# Reading the interface between a helical minibinder and a DUF2917 protein

The starting design is a 68-residue minibinder that rests two helices against the strands and loops of a DUF2917 domain-containing protein from Novosphingobium.

Target sequence: MIAREVRRHDDGAIPPVPAERSSTRLRVTGKLQLAQRGPVLLTDDGAWLLETEKDLRSLVGQTIVAEGERHGLDHLRVDYAAPARDRP

Starting binder: SREERLRALERVARREYREKMEDFRELMRLLRRGRGADAREVKEQIRIFLILFRKFVREVVRELEAIQ

Predicted structure:
Amino acid sequence: MIAREVRRHDDGAIPPVPAERSSTRLRVTGKLQLAQRGPVLLTDDGAWLLETEKDLRSLVGQTIVAEGERHGLDHLRVDYAAPARDRP
Amino acid sequence: SREERLRALERVARREYREKMEDFRELMRLLRRGRGADAREVKEQIRIFLILFRKFVREVVRELEAIQ
């Protein structure tokens, strides 16, 4: 046994910004709206500003499920989004 | 450490607050120049902004409470 990538990494590194470096993956359901800064998902407990490369315009006004990683305090980096009614 | 977490929170909150104030100023500028249907659309955008802003404030409070 020889492979040993044990080393180092971020030990002793500057602690991550609590919300900015979040690696927590979230699945959020809400109504998609288009705000001035970009798409926003309105949920029962608030809102998320969505960051995505996907074109979400056809989903505006619908209840959708979005999945992604939290970024910052109220941003969600989305890599999956679909109408919630696609579920059986 | 606690101090490091507080500095990190301040940095993120400051940056996002600045972004939000930029957005609000632009929305107010548009509102002052808009009429009829355009003004109504801008008001809806302001409503959405305020929901986002409320969430932002709650997240700052939540992060502060999580830091001893």

Helix 1 is mostly polar where it meets the target. Its E16 hydrogen-bonds to the backbone of target L73, while its K20 and D23 form salt bridges with target D74 and R37, respectively. Helix 2 lays I48, I51 and L52 across the target's strands, places K55 against target A47 and W48, and sets F56 on target L73. Binder Q45 hydrogen-bonds to the target backbone at L34 and Q36, and binder E59 and E63 both pair with target R70.

All structures and binding outcomes here are computed, and none has been measured. Each round is compared with the parent sequence, meaning the best design up to that point.

## Around target R70 and the outskirts of helix 1

Round 1. After Y17G+E63D, the predicted affinity for the target is about the same, so the parent stays. Binder position 17 has no lasting target contact as either tyrosine or glycine. At position 63, the shorter aspartate keeps the salt bridge to target R70 and adds one to target R21, with no evident benefit to the variant as a whole.

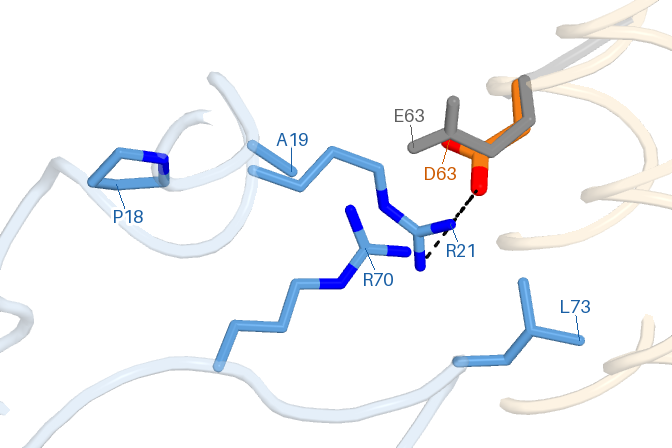
E63D near target R21 and R70, with the old side chain in gray, the new one in orange and target residues in blue. Here and below, any dashes link polar atoms that lie close in one sampled model; the text follows the consensus of the predictions, so the two can differ.

Round 2. Here E16Q+E59R is examined. Predicted binding is diminished, and the pair is dropped. Binder Q16 keeps the backbone hydrogen bond to target L73 and adds one to D74, but stops packing against L73 and H75. Binder R59 lies against target W48 and puts a positive charge near R70, where there was a salt bridge. The binder also shifts, and its I48 leaves target Q33 and V40. With so much moving, neither substitution can be blamed alone.

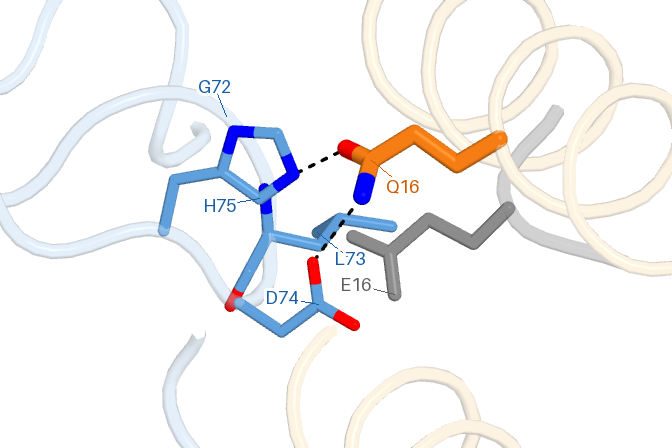
E16Q beside target G72, L73, D74 and H75.

Round 3. The binder with A8K should bind about as avidly as the parent, which is retained. Neither side chain makes a persistent target contact in this comparison, so the added charge probably has little to act on.

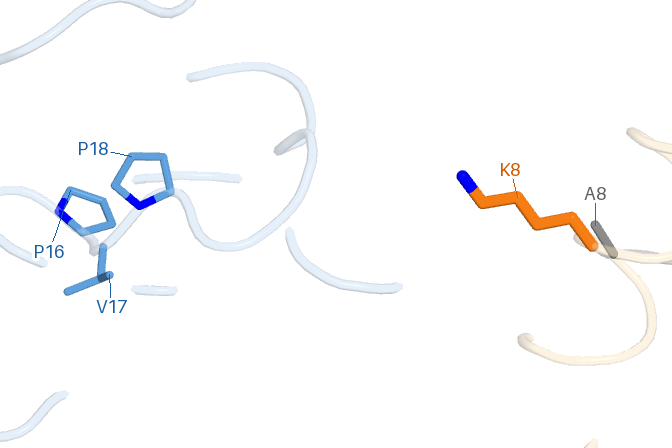
A8K near target P16, V17 and P18.

## The strand at target A47 and the flanking loops

Round 4. After E22F+K55S, the predicted affinity is far higher, and this becomes the parent sequence. Binder E22 only grazes target R37, and F22 has no stable contact. At binder position 55, lysine's packing against target A47 and W48 gives way to a serine that sits against G46 and A47 and hydrogen-bonds to the A47 backbone.

A small hydroxyl side chain can satisfy an exposed backbone group without the cost of immobilizing a long lysine. That is a plausible source of the gain, although the substitutions are not tested separately. The gain comes despite binder I48 and I51 losing contact with target V40 and L42.

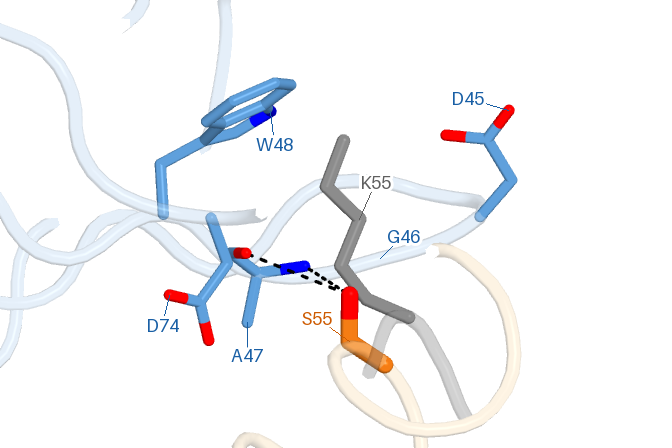
K55S beside target G46, A47 and W48.

Round 5. Here the substitution is E26R. Modelled binding is essentially unaffected, and the parent stands. Arginine rests against target Q36, which the glutamate only brushes. A full charge reversal with so little effect suggests a peripheral position.

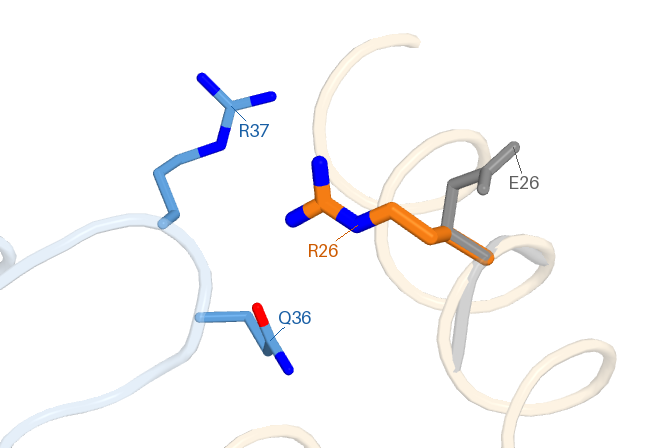
E26R near target Q36 and R37, with the old binder overlaid on the new pose.

Round 6. The binder with F56M is expected to bind far less avidly than the parent and is discarded. Binder F56 presses against target L73 and D74, whereas methionine hardly reaches them. Binder E16 also loses its backbone hydrogen bond to target L73, though it gains one to H75. Both side chains are hydrophobic, so the likely difference is shape: a broad, rigid ring may seat this loop better than a flexible chain.

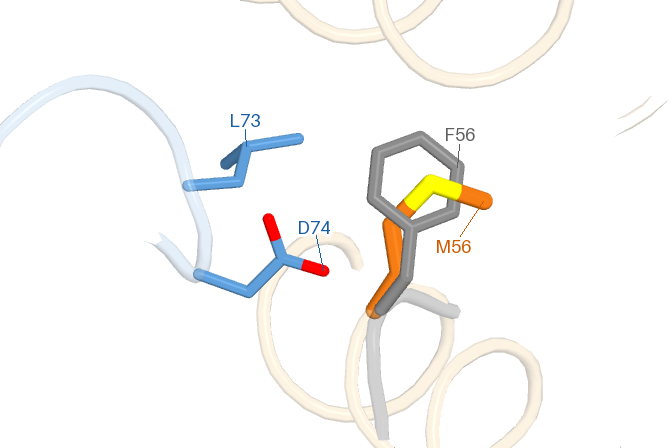
F56M beside target L73 and D74.

Round 7. After E16F+E63D, the computed affinity is far lower, and the parent is kept. The variant cannot be placed reliably on the target, so its contacts are unknown. In the parent, binder E16 hydrogen-bonds to the backbone of target L73, and binder E63 pairs with target R70. Phenylalanine has no side-chain group for that hydrogen bond, and E63D is tolerated in round 1. Suspicion therefore falls on E16F, though this round does not isolate it.

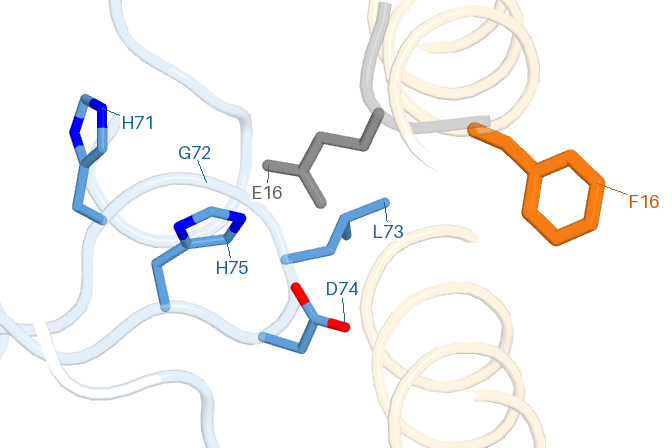
E16F near target G72, L73, D74 and H75, with the variant overlaid on the earlier design's pose.

Round 8. Here E26K is examined. Predicted binding is about unchanged, and it is not adopted. Like arginine, lysine makes fuller contact with target Q36 than glutamate does, and again that contact seems to be worth little.

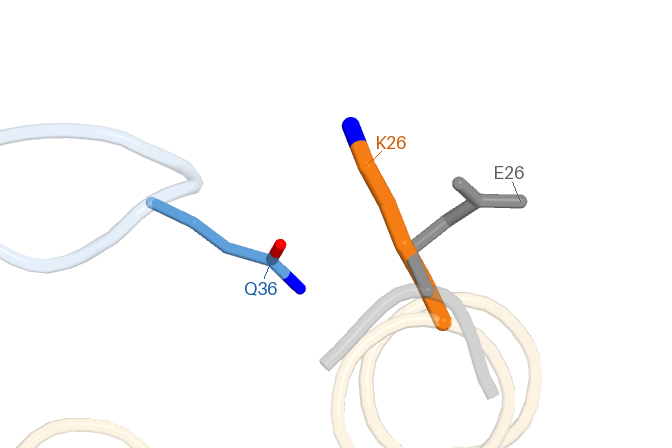
E26K beside target Q36.

Round 9. The binder with D23R is predicted to bind less avidly than the parent, so D23 stays. Arginine still touches target R37, but a salt bridge becomes a close approach between positive charges. The binder shifts, with its E19 losing packing against target R37 and its E16 against target L73. Charge repulsion is the likely cause. Unlike nearby position 26, this binder position has a direct charged partner.

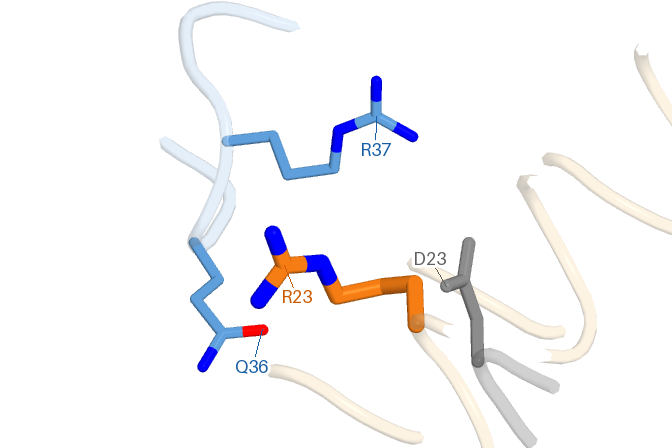
D23R beside target Q36 and R37.

## Between target W48 and D74

Round 10. After E59R, the predicted affinity is higher, and the substitution joins E22F+K55S in the parent sequence. Binder position 59 gives up its salt bridge to target R70. In exchange, arginine lies against target W48 and L73 and hydrogen-bonds to the backbones of A47 and L73. Elsewhere, binder R11 gains a salt bridge to target E20.

Arginine's reach and hydrogen-bond donors appear to let it link the strand to the loop. In round 2, the same substitution makes neither backbone bond. Perhaps S55, one helical turn away, leaves room that K55 does not, but those binders also differ at positions 16 and 22.

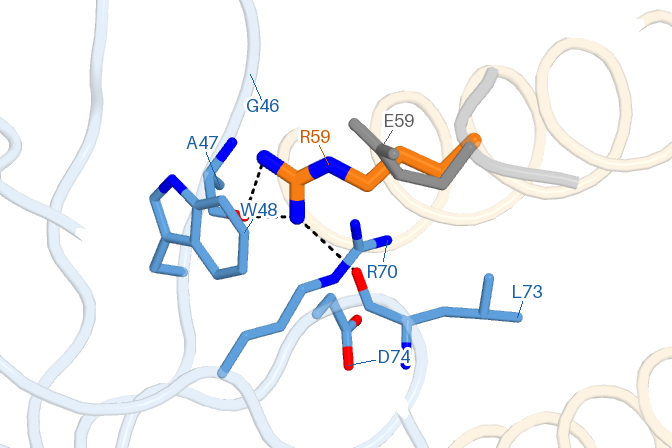
E59R among target A47, W48, R70 and L73.

Round 11. Here the change is K20H. Computed binding is largely unaffected, so K20 remains. Histidine replaces the salt bridge to target D74 with hydrogen bonds to target R37 and D74. These may offset the lost charge pair and the loss of helix 1 contacts with target E20 and H75.

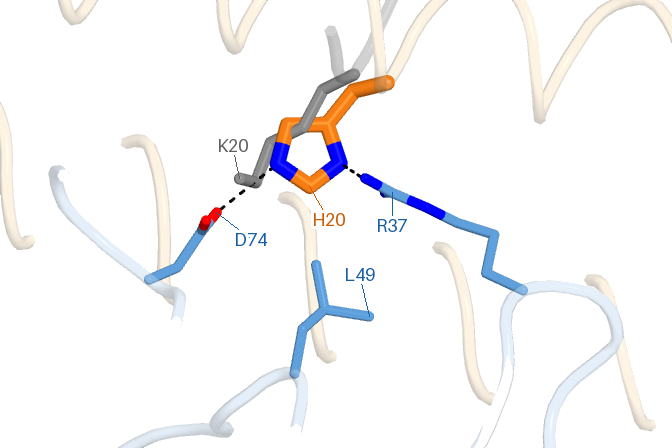
K20H near target R37, L49 and D74.

## The loop at target G72 and L73

Round 12. The binder with E16Q+V60L should bind about as avidly as the parent, and it is not carried forward. Binder Q16 retains the backbone hydrogen bond to target L73 and removes a negative charge near D74, but loses packing against L73 and H75. The larger binder L60 reaches target L73 more fully than valine, while binder R59 loses its bond to that residue's backbone. The gains and losses may simply cancel.

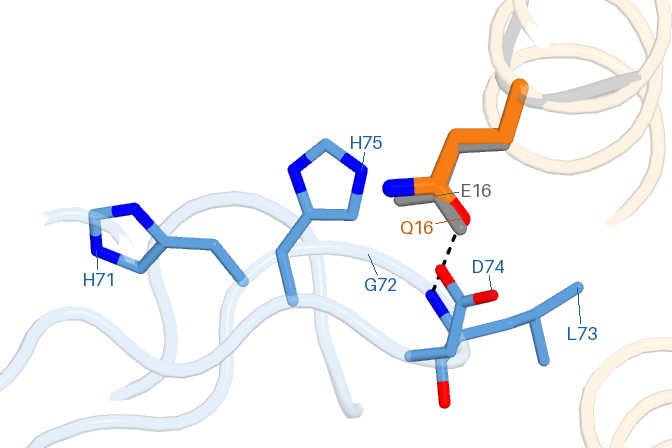
E16Q near target G72, L73, D74 and H75, with the old binder overlaid on the new pose.

Round 13. After V12T+V60L, the modelled affinity is about the same, leaving the parent in place. Binder V12 touches target E20, G72 and L73, whereas threonine keeps only G72. Binder L60 again meets target L73, and binder R59 again loses its hydrogen bond there. The repeat suggests that these neighbors on the binder compete for space at the loop.

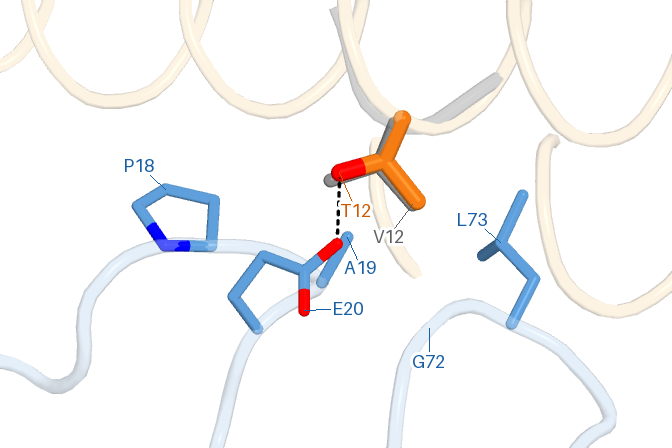
V12T near target E20, G72 and L73.

Round 14. Here E16Q+Y17G is examined. Predicted binding is much the same, and the parent is unchanged. Binder position 17 still has no settled target contact. Binder Q16 keeps its packing against target G72 and its bond to the L73 backbone, which suggests that hydrogen bonding matters more here than charge.

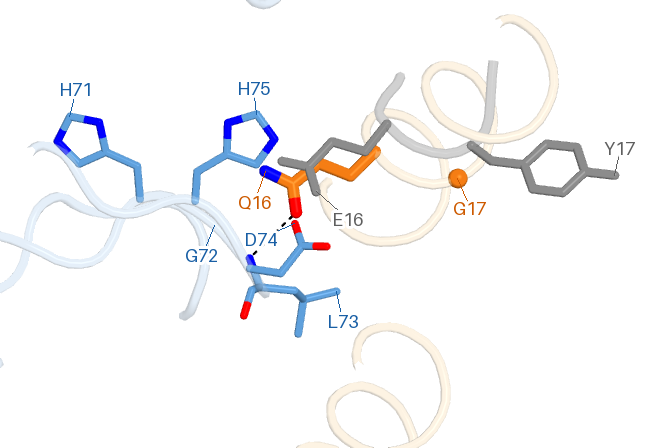
E16Q+Y17G with the target stretch from H71 to H75.

## The strand face at target V40, W48 and L49

Round 15. The binder with V12T+L52I is expected to bind about as avidly as the parent, which stays. Binder T12 touches target G72 and L73 but not E20. At binder position 52, isoleucine keeps target L49 and trades A47 for V40, exchanging one nonpolar contact for another.

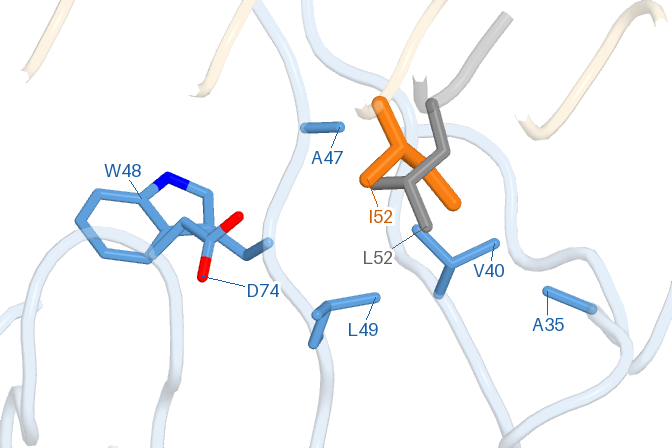
L52I among target V40, A47 and L49.

Round 16. After L52I alone, the predicted affinity is about the same, and L52 is kept. The same exchange of target A47 for V40 appears, so this patch seems to accept either branching pattern. It also implies that V12T is close to neutral in the previous round.

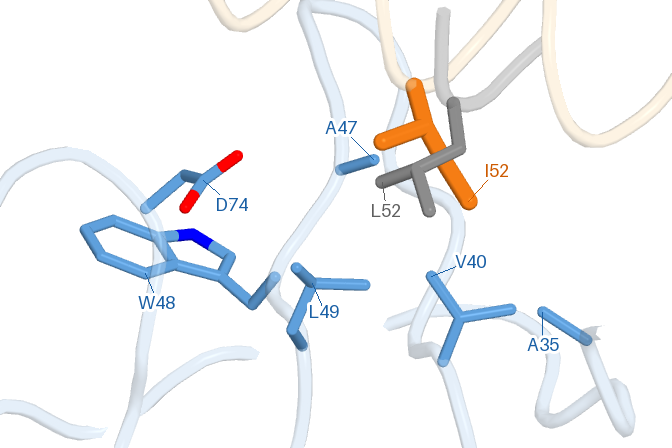
L52I with target A35, V40, A47 and L49.

Round 17. Here L52E+R59H is examined. Predicted binding is greatly diminished, and the pair is rejected. Binder E52 touches target V40 but leaves A47 and L49, bringing a carboxylate to a nonpolar patch where shedding water is probably costly. Binder H59 contacts target W48, L73 and D74 but makes neither of arginine's backbone hydrogen bonds. Either substitution could hurt, and their shares cannot be separated.

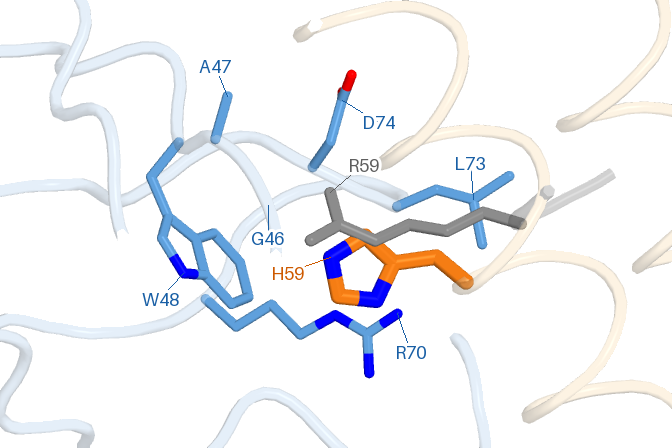
R59H near target A47, W48, L73 and D74.

## What this target wants from a binder

The best design overall carries E22F+K55S+E59R. It is predicted to bind far better than the starting design, and its interface is modelled with confidence.

Final binder: SREERLRALERVARREYREKMFDFRELMRLLRRGRGADAREVKEQIRIFLILFRSFVRRVVRELEAIQ

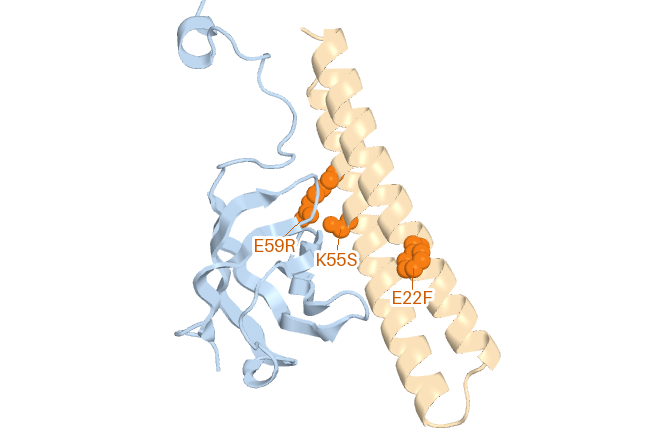
The final complex, with the target in pale blue, the binder in pale orange and the side chains from E22F+K55S+E59R as orange spheres.

The predictions favor side chains that hydrogen-bond to the target's backbone. On the binder, that means glutamate or glutamine at 16 for target L73, and arginine at 59 spanning target A47 and L73. That arginine helps in a design with a small serine at 55, whose own contribution is not separated from that of F22. Binder Q45 also bonds to backbone but is never varied.

They also favor phenylalanine at binder position 56 against target L73, a branched hydrophobic residue at 52 over target L49, and an acid at 23 facing target R37. Binder positions 8, 12, 17, 20, 26 and 60 tolerate the substitutions tried, without clear gain.

The changes to avoid, on these predictions, are a positive charge at binder position 23 and a flexible methionine in place of the ring at 56. With less certainty, since each is tested only in a pair, the same goes for phenylalanine at 16, an acid at 52 and histidine at 59.